# Reading the binder interface on a Bacteroidales deaminase-reductase domain protein

A loop tyrosine, flanked in sequence by a leucine and a histidine, is the landmark of this site on a Bacteroidales protein containing a bacterial bifunctional deaminase-reductase C-terminal domain. Nothing here has been assayed: the structures and all effects on binding are a model's predictions.

The target sequence is: MGKVQILAVLTMDGCHSSELYGKAYEDLRLDRCDIDKIGENALYHVTPDYSISMLDEWRKDNTNICYLAEATPDNSDYINGLLRMRVVDEIILYTVPFISGTGRHFFKSALPEARWTLSSQKSYSNGVYRSIYTRKETMK

The starting 82-residue minibinder is: SPSSAAAKVEKMSKKLLRALKAAKEKGYTLDSVSGLGSDFDFDTLDFDDDNILFDFADKTTLNFSRKNSKGKEVEVTIFMLQ

Predicted structure:
């Protein structure tokens, strides 16, 4: 099966880490946390001009193709659309050990209530935490 | 029916072309293909040609490689199942 993935790198308070700056953040060394491998393993890097209905068809194909949407402040409406349309199969969350306080939040209002399965977790020595959630299916 | 089989090959061929296009756009080279009776030139293929059809086996496998910004080899294997 194909798979639609979101990658989000967030502060402890849920804000996009791309707005962090300064020496303490640069010294974190996110390049040692396997983030680049996620992007390298995904053949497709999804942008807002990708049709959500086409991604829904493609993710159901009998392939191993991953369609990676990297969450940023600028594409948050598109990412929320993917979540609302229930076409996201997997969420890869990196939590960096910072509180933003004033950053732009990844999780918007009106997202559908759903339970997700924690499929993987990893702690890094720099205080970064990765969690991977897979959408729960109902067998009935 | 024969039209159902032809539609399946057409749909699979479009999926393969999209994967090849995405790999080309990311700077991959195509190192090997198995499970595909069709020959093609990855460097010159018209990825937007709706009339291209491929001869699929039960499992088609494509192996791609590229170098990342640090000069390391990155490899991706894609498979398609009938």
């Amino acid at each position: 099966m194909g798979k639609v993935q979101i990658l989000a790198v967030l502060t402890m308070d849920g804000c996009h880490s791309s707005e962090l700056y300064g020496k303490a953040y640069e010294d974190l060394r996110l390049d040692r946390c396997d983030i680049d491998k996620i992007g390298e393993n995904a053949l497709y890097h999804v942008t807002p001009d990708y049709s959500i209905s086409m991604l829904d068809e493609w993710r159901k194909d009998n392939t191993n193709i991953c369609y990676l949407a990297e969450a940023t402040p600028d594409n948050s409406d598109y990412i929320n659309g993917l979540l609302r349309m229930r076409v996201v199969d997997e969420i890869i969350l990196y939590t960096v050990p910072f509180i933003s306080g004033t950053g732009r939040h990844f999780f918007k209002s009106a997202l559908p209530e759903a339970r997700w399965t924690l499929s993987s977790q990893k702690s890094y020595s720099n205080g970064v935490y990765r969690s991977i959630y897979t959408r729960k299916e109902t067998m009935k | 029916s024969p039209s159902s089989a032809a539609a399946k090959v057409e749909k699979m061929s479009k999926k393969l072309l999209r994967a090849l296009k995405a790999a080309k756009e990311k700077g991959y080279t195509l190192d090997s293909v198995s499970g595909l009776g069709s020959d093609f030139d990855f460097d010159t293929l018209d990825f937007d040609d709706d009339n291209i059809l491929f001869d699929f086996a039960d499992k088609t496998t494509l192996n791609f490689s590229r170098k990342n910004s640090k000069g390391k080899e990155v490899e991706v294997t894609i498979f398609m199942l009938q």

The binder's first helix lies across target L43 and Y44, reaching W58 and D61, while its third strand follows the target loop from N62 to I65. Each candidate is built on the incumbent, the best design so far, and compared with it.

## The third strand and the helix face

I78→S + L81→N, both in strand 3, sharply decreases predicted affinity. In the incumbent, binder I78 rests against target L43 and I65, and binder L81 pairs its backbone with target N62. Losing nonpolar surface could be responsible, but the candidate has no reliable pose to inspect.

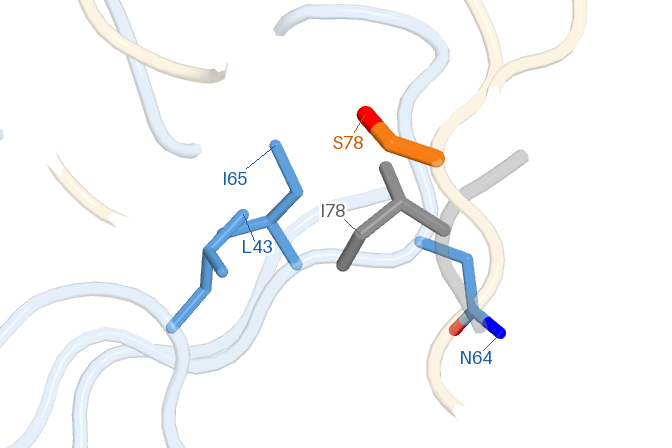
Binder I78→S near target L43, N64 and I65, with the old side chain gray, the new one orange and target residues blue. Each close-up shows one of several predicted models, with close polar atoms joined by dashes; some don't hold up in repeat predictions, and the text doesn't count them.

K26→T + Y28→V + F79→R is also far less likely to bind, by the model. Binder K26, on helix 1, hydrogen-bonds to target H45 and the backbone of G39 and A42. Binder Y28, in a loop, bonds to the target's E40 backbone, and binder F79 lies on target T63 and N64. With all three changed and no dependable placement, blame cannot be divided.

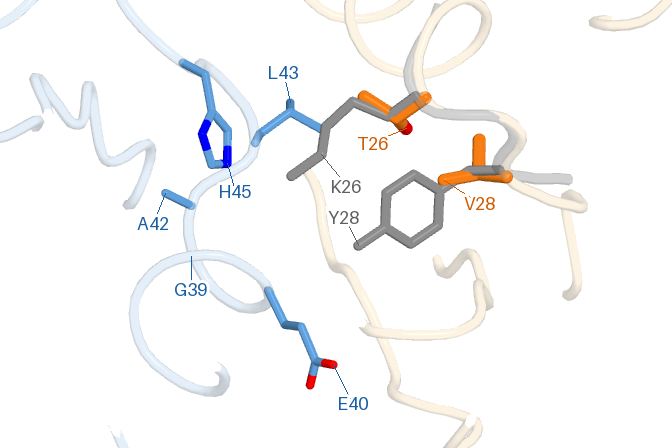
Binder K26→T + Y28→V, overlaid on the earlier pose, beside target G39, E40, A42, L43 and H45.

K15→H + I78→K is expected to hurt badly. Histidine is a poor substitute in binder K15's salt bridge to target D61, and lysine at binder position 78 would bring charge against target L43 and I65. Either could explain why the model cannot settle on a complex.

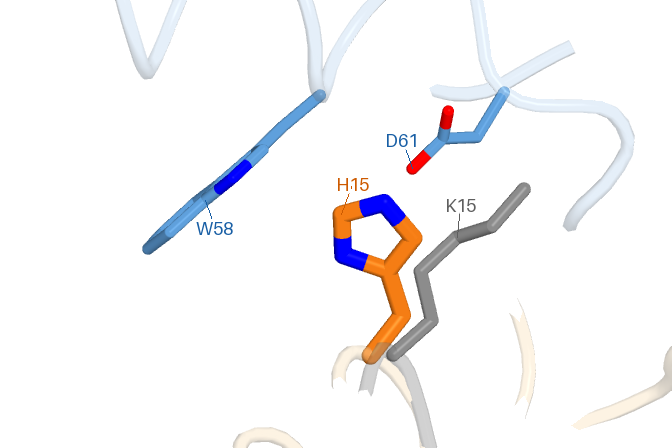
Binder K15→H, overlaid on the earlier pose, near target W58 and D61.

With A19→H + F79→E + L81→T, predicted affinity increases greatly, and this becomes the incumbent. Binder A19 offers target Y44 only a backbone hydrogen bond, whereas histidine bonds through its side chain and packs against target Y44 and I65. Binder E79 gives up target T63 but adds backbone pairing with N64, and binder T81 keeps the contacts with target N62. The histidine is a plausible contributor, though this candidate does not isolate it.

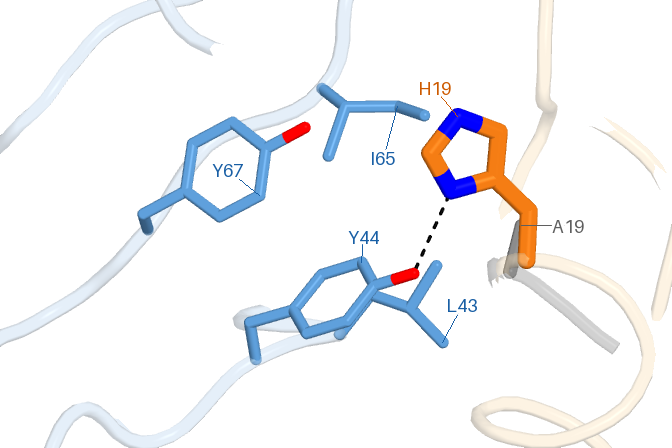
Binder A19→H among target L43, Y44, I65 and Y67.

H19→S is expected to reduce affinity. Serine still hydrogen-bonds to target Y44 and touches it, but no longer reaches target I65, and neighboring helix contacts rearrange. The ring's reach seems to matter in addition to its polarity.

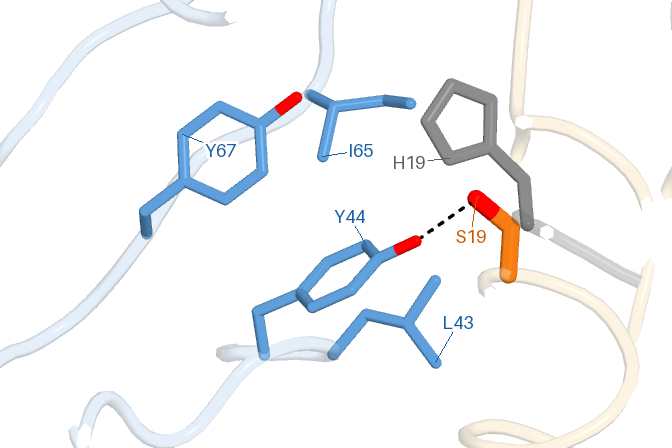
Binder H19→S facing target L43, Y44, I65 and Y67.

## Around target E40, L43 and I65

K26→Q + R66→E + E79→R makes binding much less likely, by the model, and yields no trustworthy pose. Binder R66, in strand 2, bonds to the backbone of target E40, so glutamate there might be repelled. The contacts of binder K26 around target H45 and of binder E79 with target N64 are also at stake, leaving the cause open.

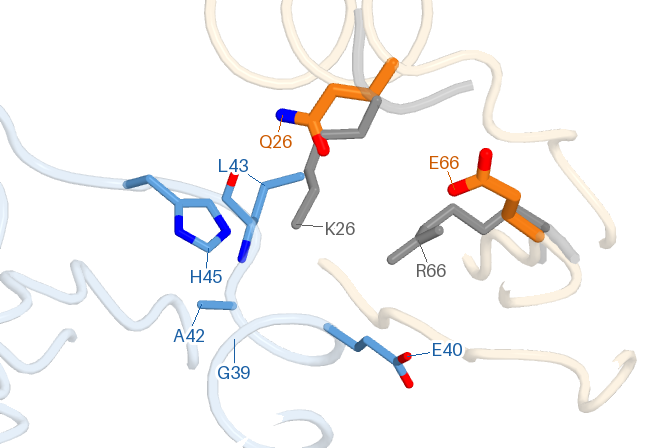
Binder K26→Q + R66→E, overlaid on the earlier pose, with target G39, E40, A42, L43 and H45.

I78→L leaves predicted affinity about the same, so the incumbent stays. Leucine keeps the contact with target I65 and loses that with L43, while binder Y28 picks up a bond to the target's E40 backbone. This spot apparently tolerates a differently branched aliphatic side chain.

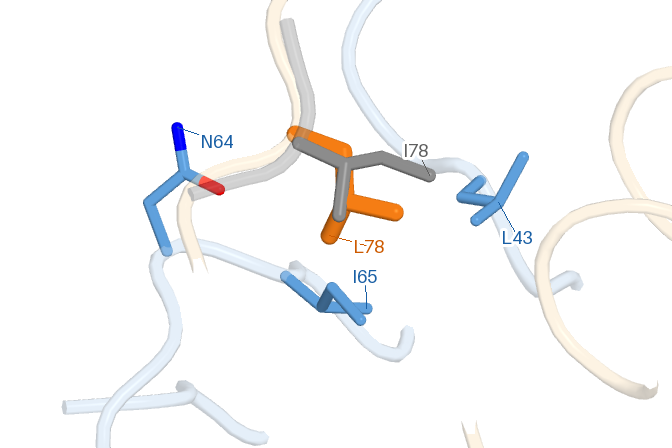
Binder I78→L beside target L43, N64 and I65.

I78→T is likewise expected to make little difference and is not kept. Threonine also holds target I65 while letting go of L43. Its methyl group may supply enough nonpolar surface, and contact from here to target L43 looks dispensable.

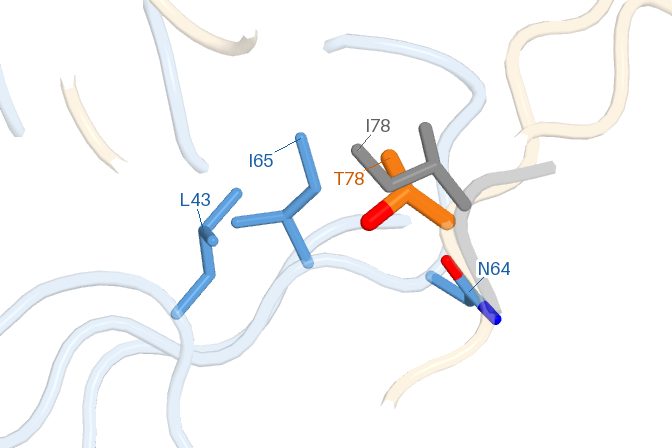
Binder I78→T beside target L43, N64 and I65.

## The target's Y44 and N64 loops

Predicted affinity decreases with H19→F. Phenylalanine packs against target Y44, T63 and I65 but cannot make the histidine's hydrogen bond to the tyrosine. Taken with the serine result, this suggests that the position needs both a ring's bulk and a polar atom.

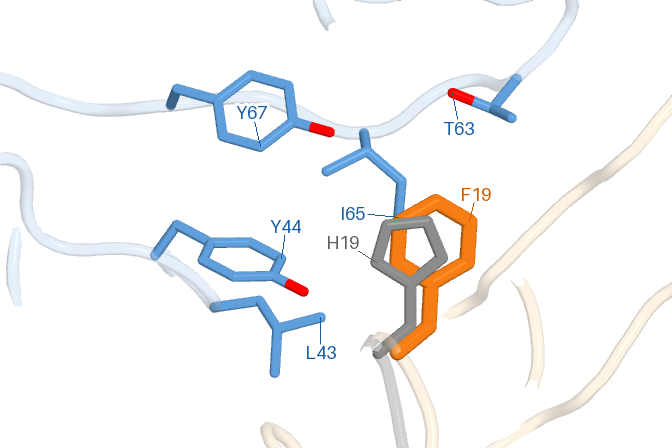
Binder H19→F among target L43, Y44, T63, I65 and Y67.

T77→Q has essentially no effect on predicted affinity and is set aside. Both residues bond to target N64 through the binder's backbone, which probably explains the indifference to this side-chain swap.

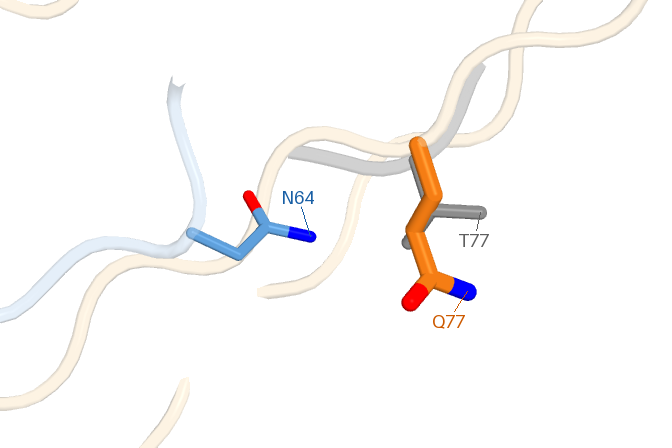
Binder T77→Q next to target N64.

K15→G + R18→I + H19→L is expected to reduce affinity severely, and the model finds no convincing arrangement. The mutations remove the groups that form the salt bridge to target D61 and the side-chain bond to target Y44, and replace the arginine lying on target W58. Glycine may also loosen the helix.

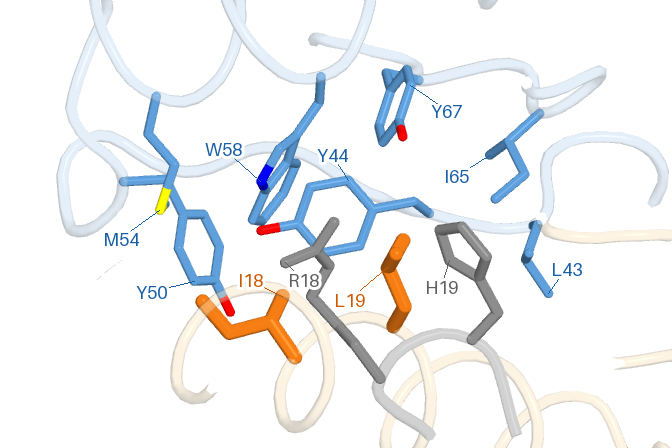
Binder R18→I + H19→L near target L43, Y44, W58 and I65.

A23→W alone makes the binder far less likely to bind, by the model. This helix 1 alanine only grazes target L43, and the tryptophan variant cannot be placed with confidence. Presumably there is no room for an indole, either against the target or within the binder's own fold.

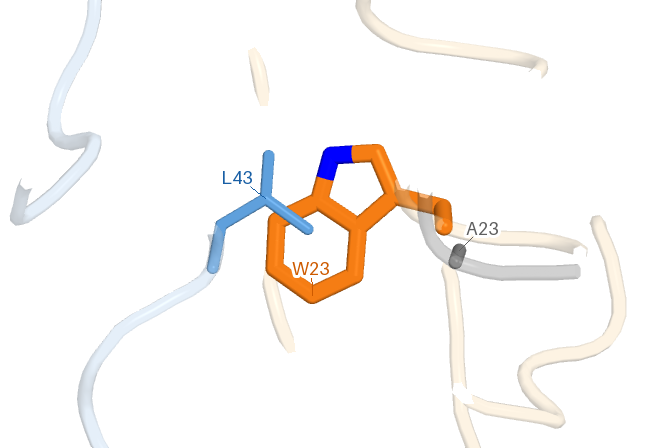
Binder A23→W next to target L43.

Y28→R + T77→L + I78→Y brings a steep decrease in predicted affinity. In the incumbent, binder Y28 just brushes target E40 and binder T77 uses its backbone, so suspicion falls on a bulky tyrosine crowding target L43 and I65. Without a credible pose or separate mutations, that remains a guess.

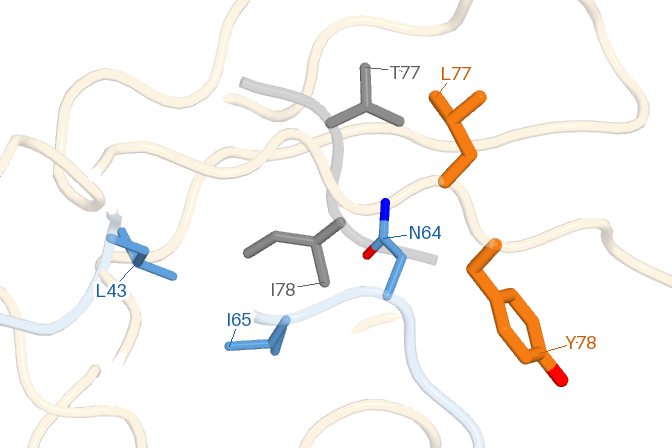
Binder T77→L + I78→Y, overlaid on the earlier pose, near target L43, N64 and I65.

## Along the helix, from target H45 to D61

K26→Y + T81→L is expected to enhance affinity, and both mutations pass into the new incumbent. Tyrosine keeps the packing on target L43 and trades the lysine's hydrogen bonds for a bond to the backbone of target H45. Binder position 81 returns to its starting leucine, with the same contacts to target N62. A ring may suit the target leucine better than a charged chain does, but neither mutation can be credited alone.

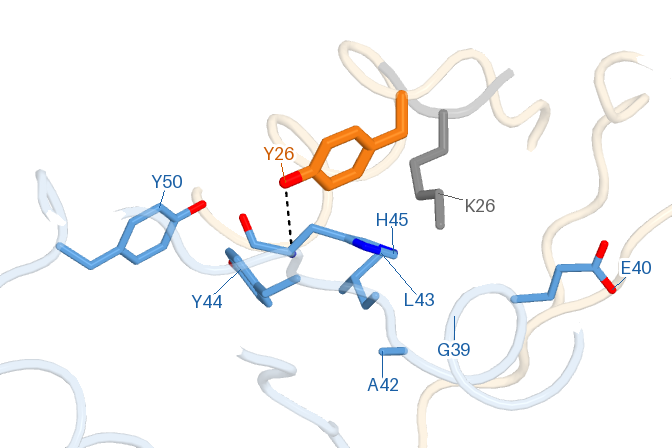
Binder K26→Y near target G39, L43, Y44, H45 and Y50.

With K15→M + R18→L + M80→Y, predicted affinity decreases markedly. Binder M15 and L18 both touch target W58, but the salt bridges to target E57 and D61 vanish, as does the bond from the binder's residue 18 backbone to target Y44. Binder Y80 sits on target T63 as methionine does. Nonpolar contact seems a poor exchange for charge pairing here.

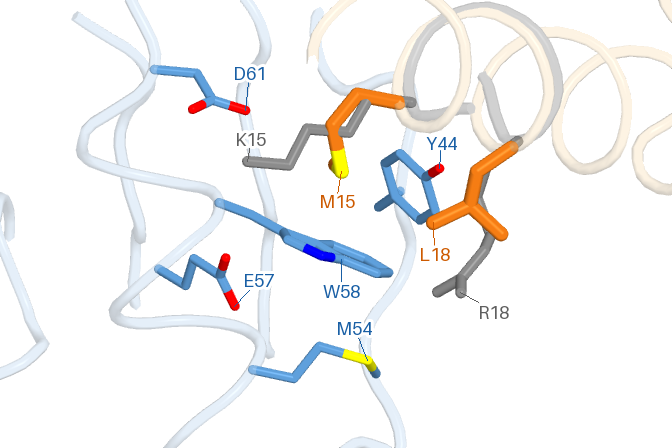
Binder K15→M + R18→L facing target Y44, M54, E57, W58 and D61.

K15→Y by itself is expected to hurt a great deal. Tyrosine hydrogen-bonds to target E57 and lies against W58 and D61, yet it cannot replace the lysine's salt bridges. This is the cleanest indication that the acidic patch favors a positive charge.

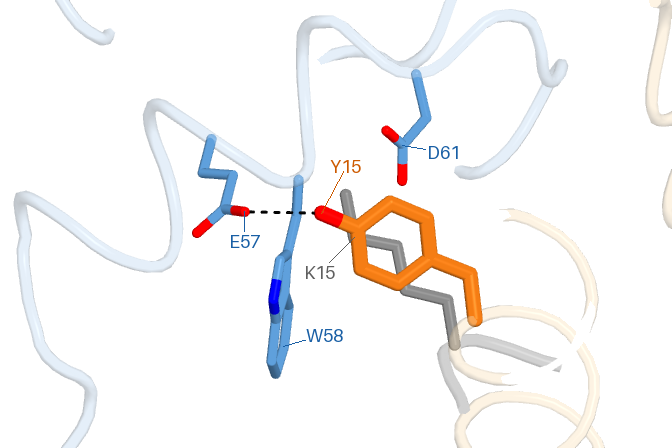
Binder K15→Y among target E57, W58 and D61.

## The flanks at target W58 and E40

R18→Y + R66→M + I78→S is much less likely to bind, by the model. Binder Y18 touches and hydrogen-bonds to target W58 but loses the backbone bond to target Y44, while binder M66 and S78 make no lasting contact. The binder shifts, and its K11 and K15 lose their salt bridges to target E57, so the damage appears to spread beyond the mutated positions.

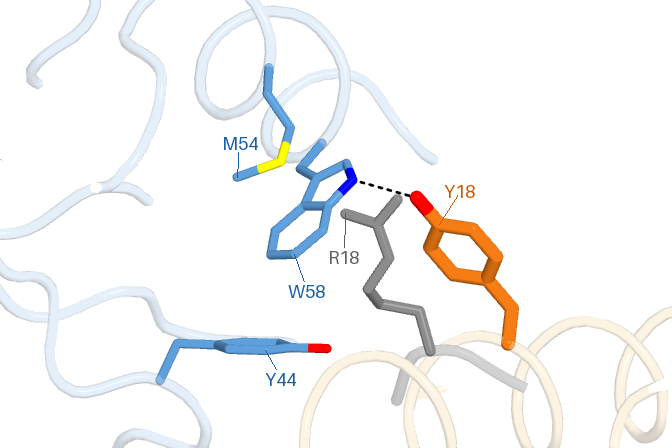
Binder R18→Y near target Y44, M54 and W58.

V74→F increases predicted affinity and is carried forward. In strand 3, valine touches only target E40, whereas phenylalanine covers E40 and N41. The broader cover of this target helix is a likely reason, although other contacts move too: binder A22 regains target L43, and binder Y26 switches its hydrogen bond from the target's H45 backbone to that of G39.

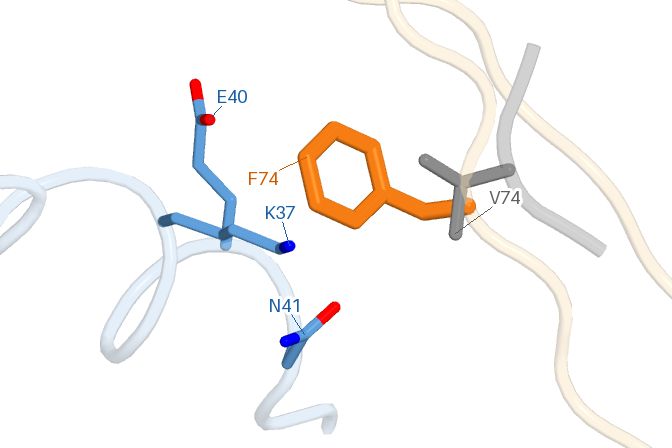
Binder V74→F, with the old binder overlaid on the new pose, beside target K37, E40 and N41.

## The whole interface

The best design overall carries A19→H + K26→Y + V74→F + F79→E, with a confidently modelled interface and far higher predicted affinity than the start.

Its sequence is: SPSSAAAKVEKMSKKLLRHLKAAKEYGYTLDSVSGLGSDFDFDTLDFDDDNILFDFADKTTLNFSRKNSKGKEFEVTIEMLQ

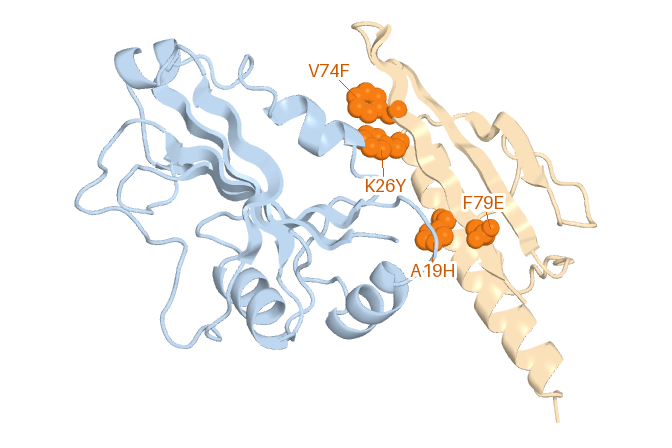
The final complex, with the target pale blue, the binder pale orange and side chains that differ from the start as orange spheres.

On the binder's helix, the predictions favor a positive charge at position 15, facing target E57 and D61, and a hydrogen-bonding ring, histidine, at position 19 against target Y44 and I65. Binder R18 lies on target W58 and binder Y26 on target L43, though neither position is tested alone. Binder position 23 is best left small, judging by the tryptophan result.

On the binder's third strand, they favor phenylalanine at 74 over target E40 and N41, and a medium-sized side chain with some nonpolar surface at 78 against target I65. The rest of the strand works largely through backbone hydrogen bonds. Their register differs in the final model, where binder T77 pairs with target N64 and binder E79 with target N62, so side-chain preferences there are less certain.

The predictions argue most directly against neutralizing binder K15, giving up either the bulk or the hydrogen bond of binder H19, and crowding binder position 23. Serine, lysine or tyrosine at binder position 78 and arginine at 79 also look unpromising, although each appears only alongside other mutations.